Client: The target is Tetrapyrrole methylase domain-containing protein.

Target sequence: MKNLKKILFLSFFLISLNFSLAQAEGRLYLVSTGVGDPDNLTLRAYEVIKKADVIFCSKWTCERVKNLIEGKEVYDAGFGIFHLFYRKDRGNPKSQIEIKSLSFDEKEKRKELEKITKIIREAVKQGKVVAVLEDGDPTIYGPHIWYVEAFKDLNPEIIPGVSSFNAANAAIRKSITGGKAQSVTLAAGFSDLEALAKTGTNLVIFTMRIKDITEVLKKIEKYYSPKTQVIFVLHAGYKEKERVIAGTFEDIYEKIRGIQLPFEYLVYVGDFGDFDE

Starting minibinder: SPKSAVTRKQLDAIIELAKSPSDDPAEYVIDILTEAHHYLDYLGSPKSLKLARMAKKLLDLAEDIKEADEDEKKDLKKKLLKAAKDFGDELF

Predicted complex (target, then binder):
Amino acid sequence: MKNLKKILFLSFFLISLNFSLAQAEGRLYLVSTGVGDPDNLTLRAYEVIKKADVIFCSKWTCERVKNLIEGKEVYDAGFGIFHLFYRKDRGNPKSQIEIKSLSFDEKEKRKELEKITKIIREAVKQGKVVAVLEDGDPTIYGPHIWYVEAFKDLNPEIIPGVSSFNAANAAIRKSITGGKAQSVTLAAGFSDLEALAKTGTNLVIFTMRIKDITEVLKKIEKYYSPKTQVIFVLHAGYKEKERVIAGTFEDIYEKIRGIQLPFEYLVYVGDFGDFDE
Amino acid sequence: SPKSAVTRKQLDAIIELAKSPSDDPAEYVIDILTEAHHYLDYLGSPKSLKLARMAKKLLDLAEDIKEADEDEKKDLKKKLLKAAKDFGDELF
């Protein structure tokens, strides 16, 4: 009788301890920090960042929101690790010839991924909140969306926010679905922009890594009217830097001549509605 | 600070790549230069914007080398080497 009571007590204690440890698991978030000025984020993003114990961010993101993450454990988010998840051919299986030995670059990227993985899994196991920060919205050309795939078993939550698309829409004060447009297509320099232009869609071009935007525009202009609107939005969401340069194919090249384009700008091509006449 | 855009070790790796007759810029180099371009542009001071243009030039050269024929790569690597040294001199 006494031995049975000891066994039952110890078993109940061990079960209770294991249950408490299981309930103490942390969370992983992929969090939009919005674009532009640091206050241009959602309340949900702010609350998640506030409660986070561990932050991952790229250099520019960490600097942009440094007051929000002050005093937290901060790590580099591993810009370029997305290459391990996205093929150069954008998923075209016909371009994959064969599996080859890893290049030095791939080996270094995998080491960085292993380091990030160890930090995240240990933090979550310890009941910590981990936030991976992304400028704009993580689901719209976000270089850190791979975290969702890599840590699928942790069921990471995406906290959406203001993309450069949203901020640029506000800056131009036009309805992107207004006018005679039947579609709006978000595209990038690696997209088949001529094929998209042939459809007559309104284009919103994310311009990172575009060497010469004028060459891109000249390639697609033959599929549009000379009166088709072309709008540049520079530094969308930055109160003091934001600039809109609006024109058509007839005059846009003159309007942008001599302008030093920043890293972050969007180009709109299409038939967009006006609210002001 | 602008000096945070690239470490001296990272710059040395780009310079050694530019000196190598057979090595192509890996995505590692592209990623370093993309981050540097973005960060320097964000900082926005006249010096940082000058450095951002230099980083963009390096990035464009590195991507050109990846797409070039073997005959063209030699000349492009000479340009990359000069641009990388100029960037380092301005940055540090």

Consultant: Every structure and binding outcome here is a prediction, with no measurement behind it.

Client: Binder A26 rests against target D105, and binder E35 against target W60 and F79, near the like-charged D76. Would weaker binding be predicted for A26→K/E35→M?

Consultant: Yes, far weaker binding is predicted. No reliable pose emerges, so the contacts cannot say which edit is responsible. The starting design remains the incumbent.

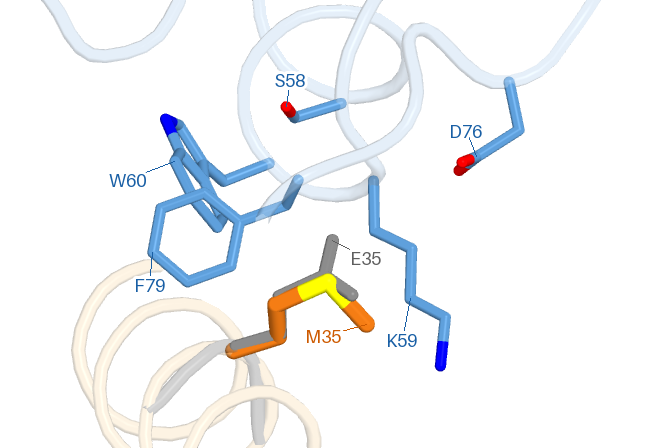
E35→M overlaid on the earlier pose, with the old side chain gray, the new one orange, and target S58, K59, W60, D76 and F79 blue. Dashes in these pictures mark polar contacts in a single prediction; the description keeps to bonds found in a majority of the models.

Client: Binder H37, in helix 2, touches target F263. Would H37→W be expected to mature affinity?

Consultant: Yes, it matures predicted affinity, and this design becomes the incumbent. W37 meets the same phenylalanine, probably covering more of it with its larger ring system.

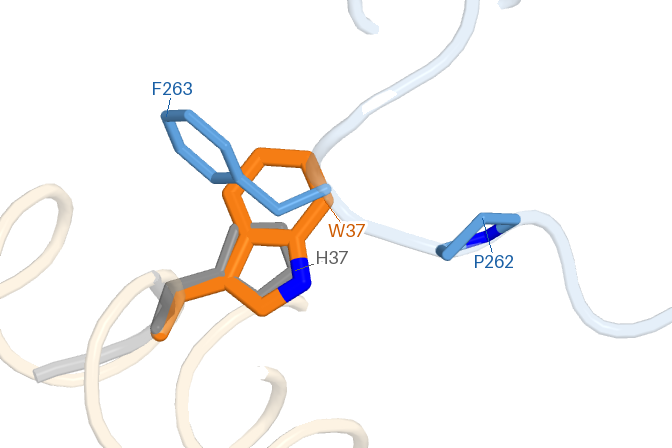
H37→W beside target P262 and F263.

Client: Binder E27 touches target H83 and forms a salt bridge with R209, while binder E35 lies against target W60 and F79. E27→A/E35→R would impair predicted recognition. True?

Consultant: True, predicted recognition suffers. Binder R35 pairs with target D76 and keeps F79 but loses W60, while binder A27 only grazes target D105. Binder D31 also loses its hydrogen bond to target H83. These losses apparently outweigh the new charge pair and added hydrogen bonds to target Q260.

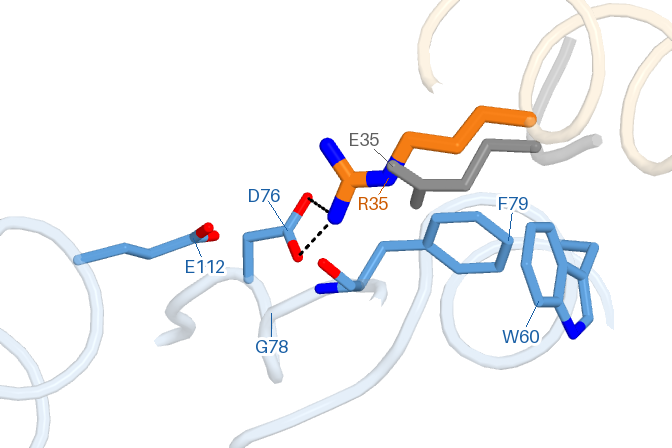
E35→R with target W60, D76, G78, F79 and E112.

Client: Binder Y39 touches target K59, binder D64 pairs with target K211, and binder A26 and E67 have no steady partner in the incumbent. Is A26→I/Y39→F/D64→E/E67→D neutral?

Consultant: Yes, about neutral as modelled, so the incumbent stays. Binder F39 reaches target K59, W60 and E63, binder E64 keeps the salt bridge, and the other two remain unengaged. Gains at target F104 may offset losses at H83 and R209.

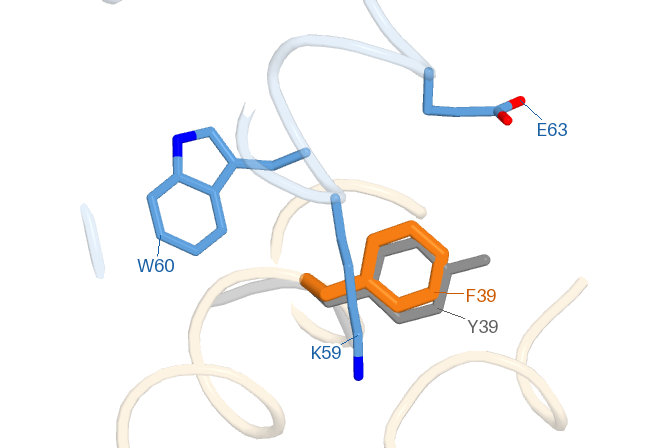
Y39→F with target K59, W60 and E63.

Client: Binder E35 sits on target W60 and F79, close to acidic D76. Is E35→L alone expected to bind less well than the incumbent?

Consultant: Yes, weaker binding is predicted. Leucine keeps both aromatic contacts and removes the like charge, but the hydrogen bond from binder D31 to target H83 disappears. Hydrophobic contact alone seems unable to replace this glutamate.

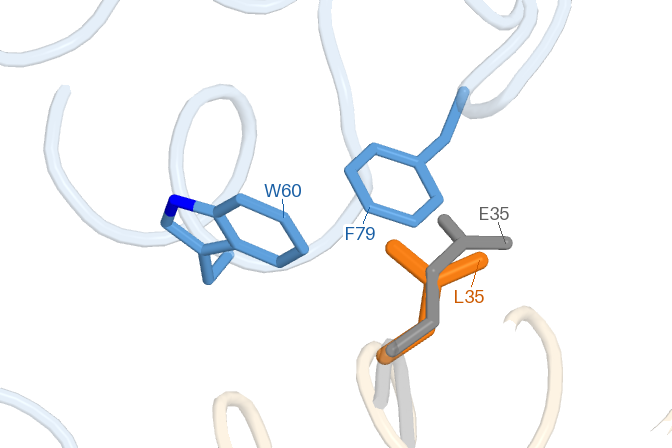
E35→L against target W60 and F79.

Client: Binder E27 engages target H83 and R209, and binder Y42 lies against target E63, R64 and Y238. Would E27→K/Y42→L mature predicted affinity?

Consultant: Yes, computed affinity improves, and both edits carry forward. Binder K27 gives up the salt bridge and touches target H83 and D105. Binder L42 keeps the tyrosine's partners and adds target W60. The smaller leucine may fit better, though neither edit is isolated.

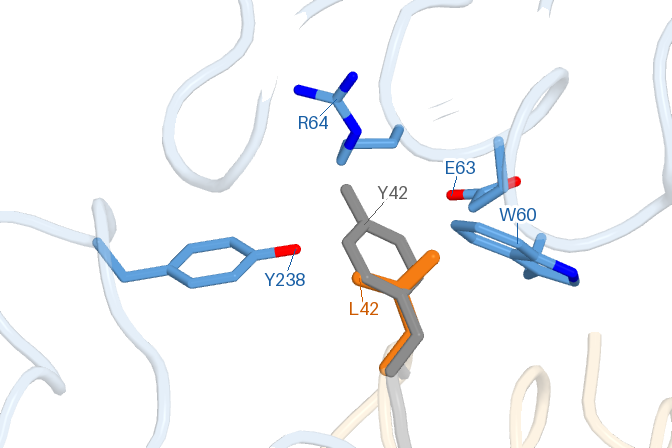
Y42→L among target W60, E63, R64 and Y238.

Client: Binder Y39 touches target K59 and E63, and binder L42 meets target W60, E63, R64 and Y238. Binder S20 and L40 lack steady contacts. S20→D/Y39→F/L40→Y/L42→Y would impair modelled recognition. True?

Consultant: True, predicted recognition falls sharply, leaving no dependable pose. F39 and Y42 are both tolerated in earlier designs, so the cause may be the other edits or the combination.

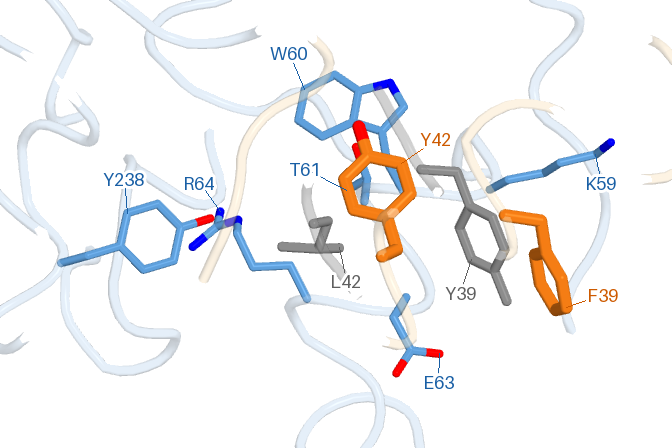
L42→Y/Y39→F overlaid on the earlier pose, with target K59, W60, T61, E63, R64 and Y238.

Client: Binder Q10 brushes target K59, and binder Y39 leans on target K59 and E63. Is Q10→V/Y39→E neutral for computed binding?

Consultant: No, it is predicted to be strongly detrimental, with no convincing bound arrangement. Swapping a ring for an acid near target E63 could cost packing and add repulsion, but Q10→V may contribute too.

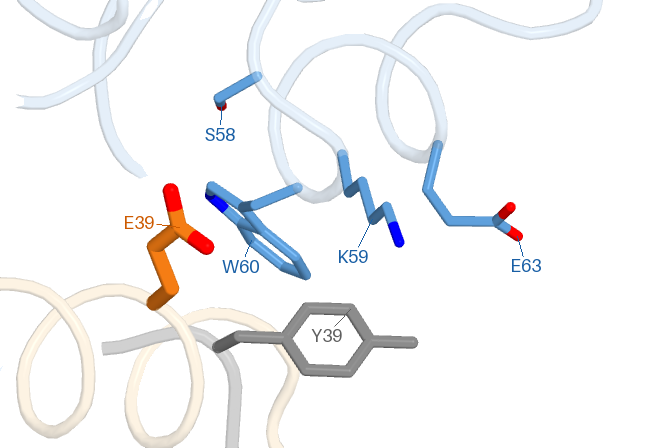
Y39→E with target S58, K59, W60 and E63.

Client: Binder K27 touches target H83 and D105; binder Y28, target F104, D105 and E108; binder E35, target K59, W60 and F79; and binder D60, target K211. Would the K27→R/Y28→F/E35→L/D60→E design be expected to bind less well than the incumbent?

Consultant: Yes, much weaker binding is predicted, and the binder cannot be placed reliably. Leucine cannot make the hydrogen bond that E35 now forms with target K59's backbone. That may matter, though the three conservative edits could share the blame.

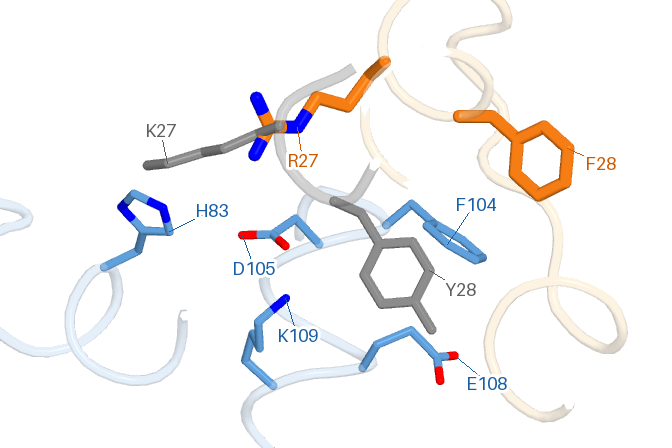
Y28→F/K27→R overlaid on the earlier pose, with target H83, F104, D105, E108 and K109.

Client: Binder T34 contacts target F79 and F263. Would T34→E be expected to mature affinity?

Consultant: No, predicted affinity stays about flat, so T34 remains. Glutamate keeps both contacts and adds a salt bridge to target R209. The cost of partly burying a charge beside aromatic rings may cancel that gain.

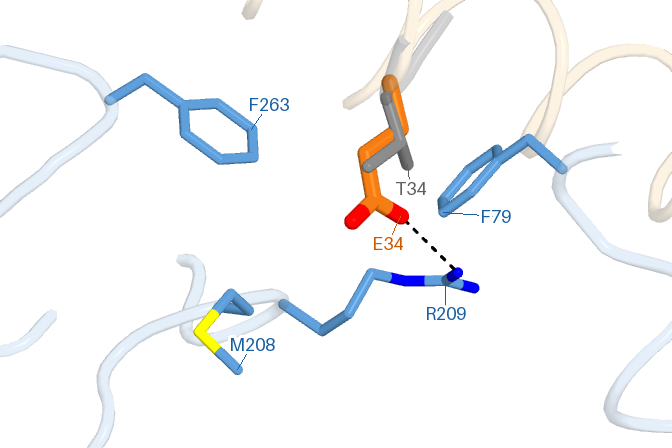
T34→E with target F79, M208, R209 and F263.

Client: Binder S4 hydrogen-bonds through its backbone to target K59, and binder A13 has no steady partner. Binder K27 touches target H83 and D105, while binder E63 grazes target R209. S4→R/A13→V/K27→E/E63→M would impair computed recognition. True?

Consultant: Not true; predicted recognition improves, making this the incumbent. Binder R4 keeps the backbone bond, and binder V13 reaches target F104. Binder E27 hydrogen-bonds to target H83 and forms salt bridges with target K88 and R209, while binder M63 and I30 settle against that arginine. Pairing its charge while covering its side chain plausibly helps, but no single edit can take the credit.

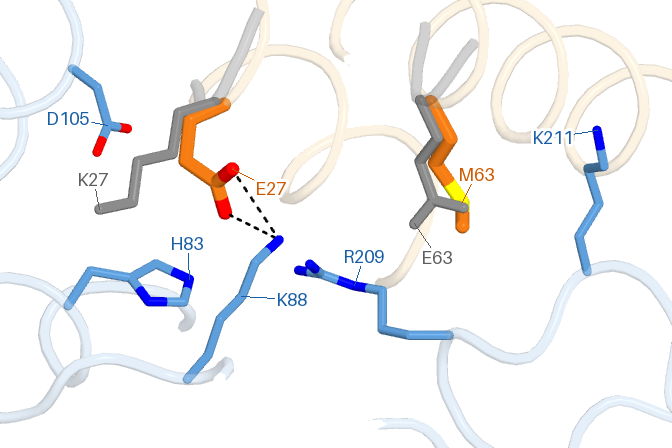
K27→E/E63→M with target H83, K88, D105, R209 and K211.

Client: Binder Q10 skims target K59, and binder I30 rests on target R209. Is Q10→Y/I30→L neutral?

Consultant: No, it is highly detrimental in the prediction, and no trustworthy pose remains. Leucine's different branching or tyrosine's bulk might disrupt the fit. Both designs that replace Q10 fare badly, but each carries another edit.

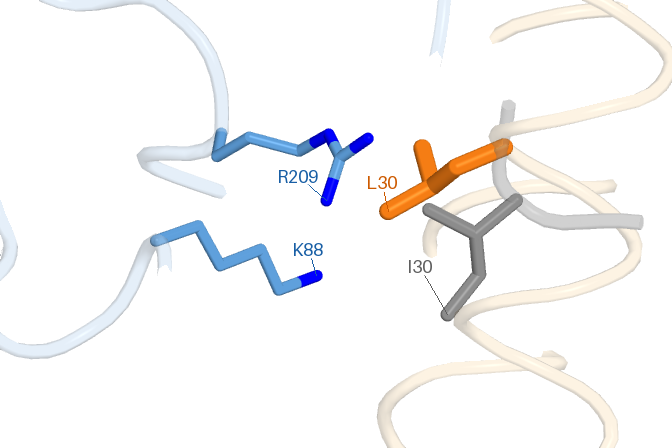
I30→L overlaid on the earlier pose, with target K88 and R209.

Client: Binder S20 sits in a loop without lasting target contact. Would S20→T be expected to bind less well?

Consultant: No, comparable binding is expected, and the incumbent stays. Threonine is equally unengaged, which probably explains it.

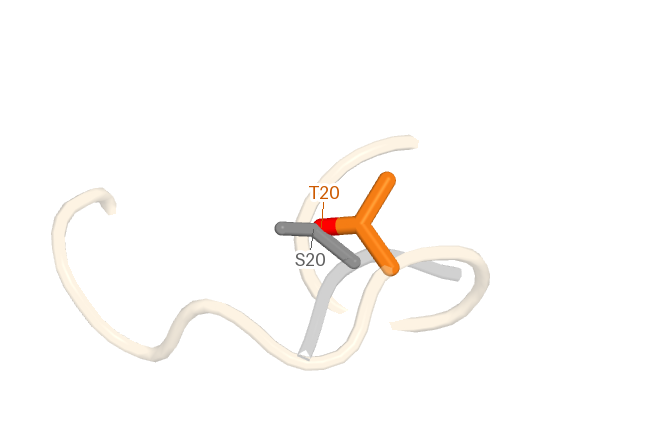
S20→T, with no target residue close enough to draw.

Client: Binder D64, in helix 3, forms a salt bridge with target K211. Would D64→P mature predicted affinity?

Consultant: No, modelled affinity is roughly unchanged, and D64 is kept. Proline makes no steady contact, suggesting that the bridge is dispensable. Proline usually strains a helix, and the contacts do not explain its tolerance here.

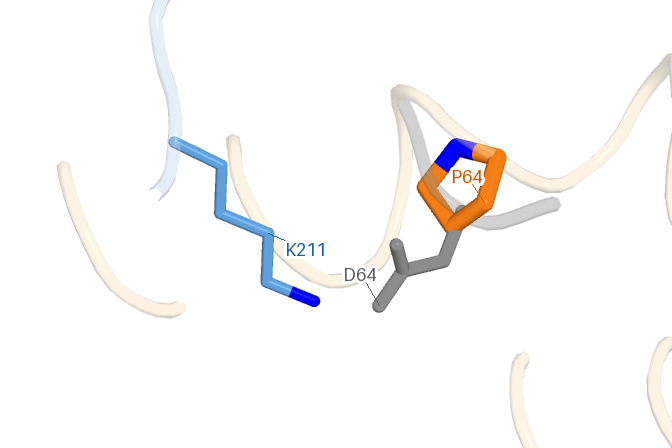
D64→P near target K211.

Client: Binder R4 bonds to target K59, and binder D41 touches target P262 and hydrogen-bonds to F263's backbone. Binder L43 and R53 touch target E63 and Q260, respectively. R4→Q/D41→E/L43→V/R53→K would impair modelled recognition. True?

Consultant: Not true; predicted recognition holds about steady, and the incumbent stands. Binder Q4 only brushes target K59, but the other three keep their contacts, probably because each keeps its chemical character.

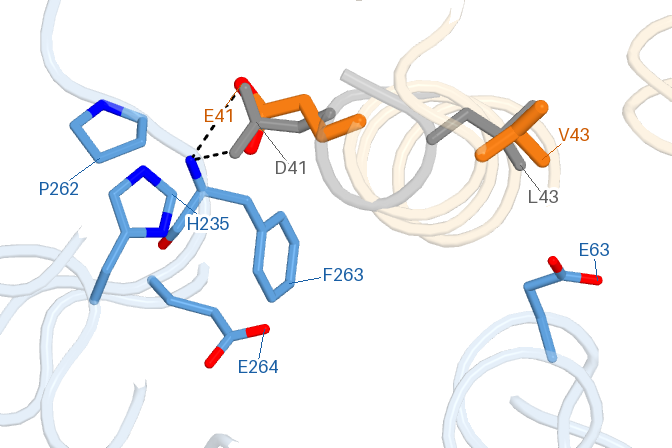
D41→E/L43→V with target E63, H235, P262, F263 and E264.

Client: Which design comes out best overall?

Consultant: The one carrying S4→R/A13→V/H37→W/Y42→L/E63→M, with position 27 back at glutamate. It is predicted to bind far better than the start, with a confidently modelled interface.

Final sequence: SPKRAVTRKQLDVIIELAKSPSDDPAEYVIDILTEAWHYLDLLGSPKSLKLARMAKKLLDLAMDIKEADEDEKKDLKKKLLKAAKDFGDELF

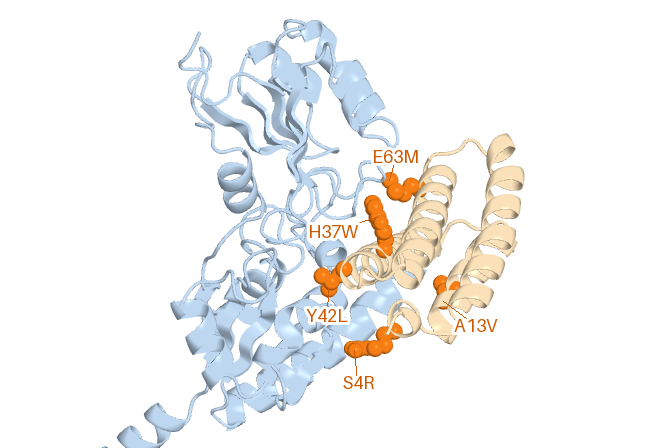
The whole final complex, with the target pale blue, the binder pale orange and side chains that differ from the start as orange spheres.

Client: What does this target want from a binder?

Consultant: The predictions favor helix 2 lying across target W60, F79 and F263. The clearest preferences are tryptophan at binder position 37 and glutamate at 35, despite the nearby target D76. Binder H38 and D41 add hydrogen bonds around target F263 and E264, and binder D31 pairs with target K109 and R209.

Grouped edits suggest leucine at binder position 42, an aromatic ring at 39, and hydrophobic side chains at 13 and 63, facing target F104 and R209. Binder position 27 appears in improved designs with either charge, touching target H83 both times.

The predictions argue against replacing binder E35 and, less certainly, against an acid at 39 or disturbing binder Q10 and I30. Salt bridges alone are a poor guide: adding one at binder position 34 or removing one at 64 leaves predicted binding about the same.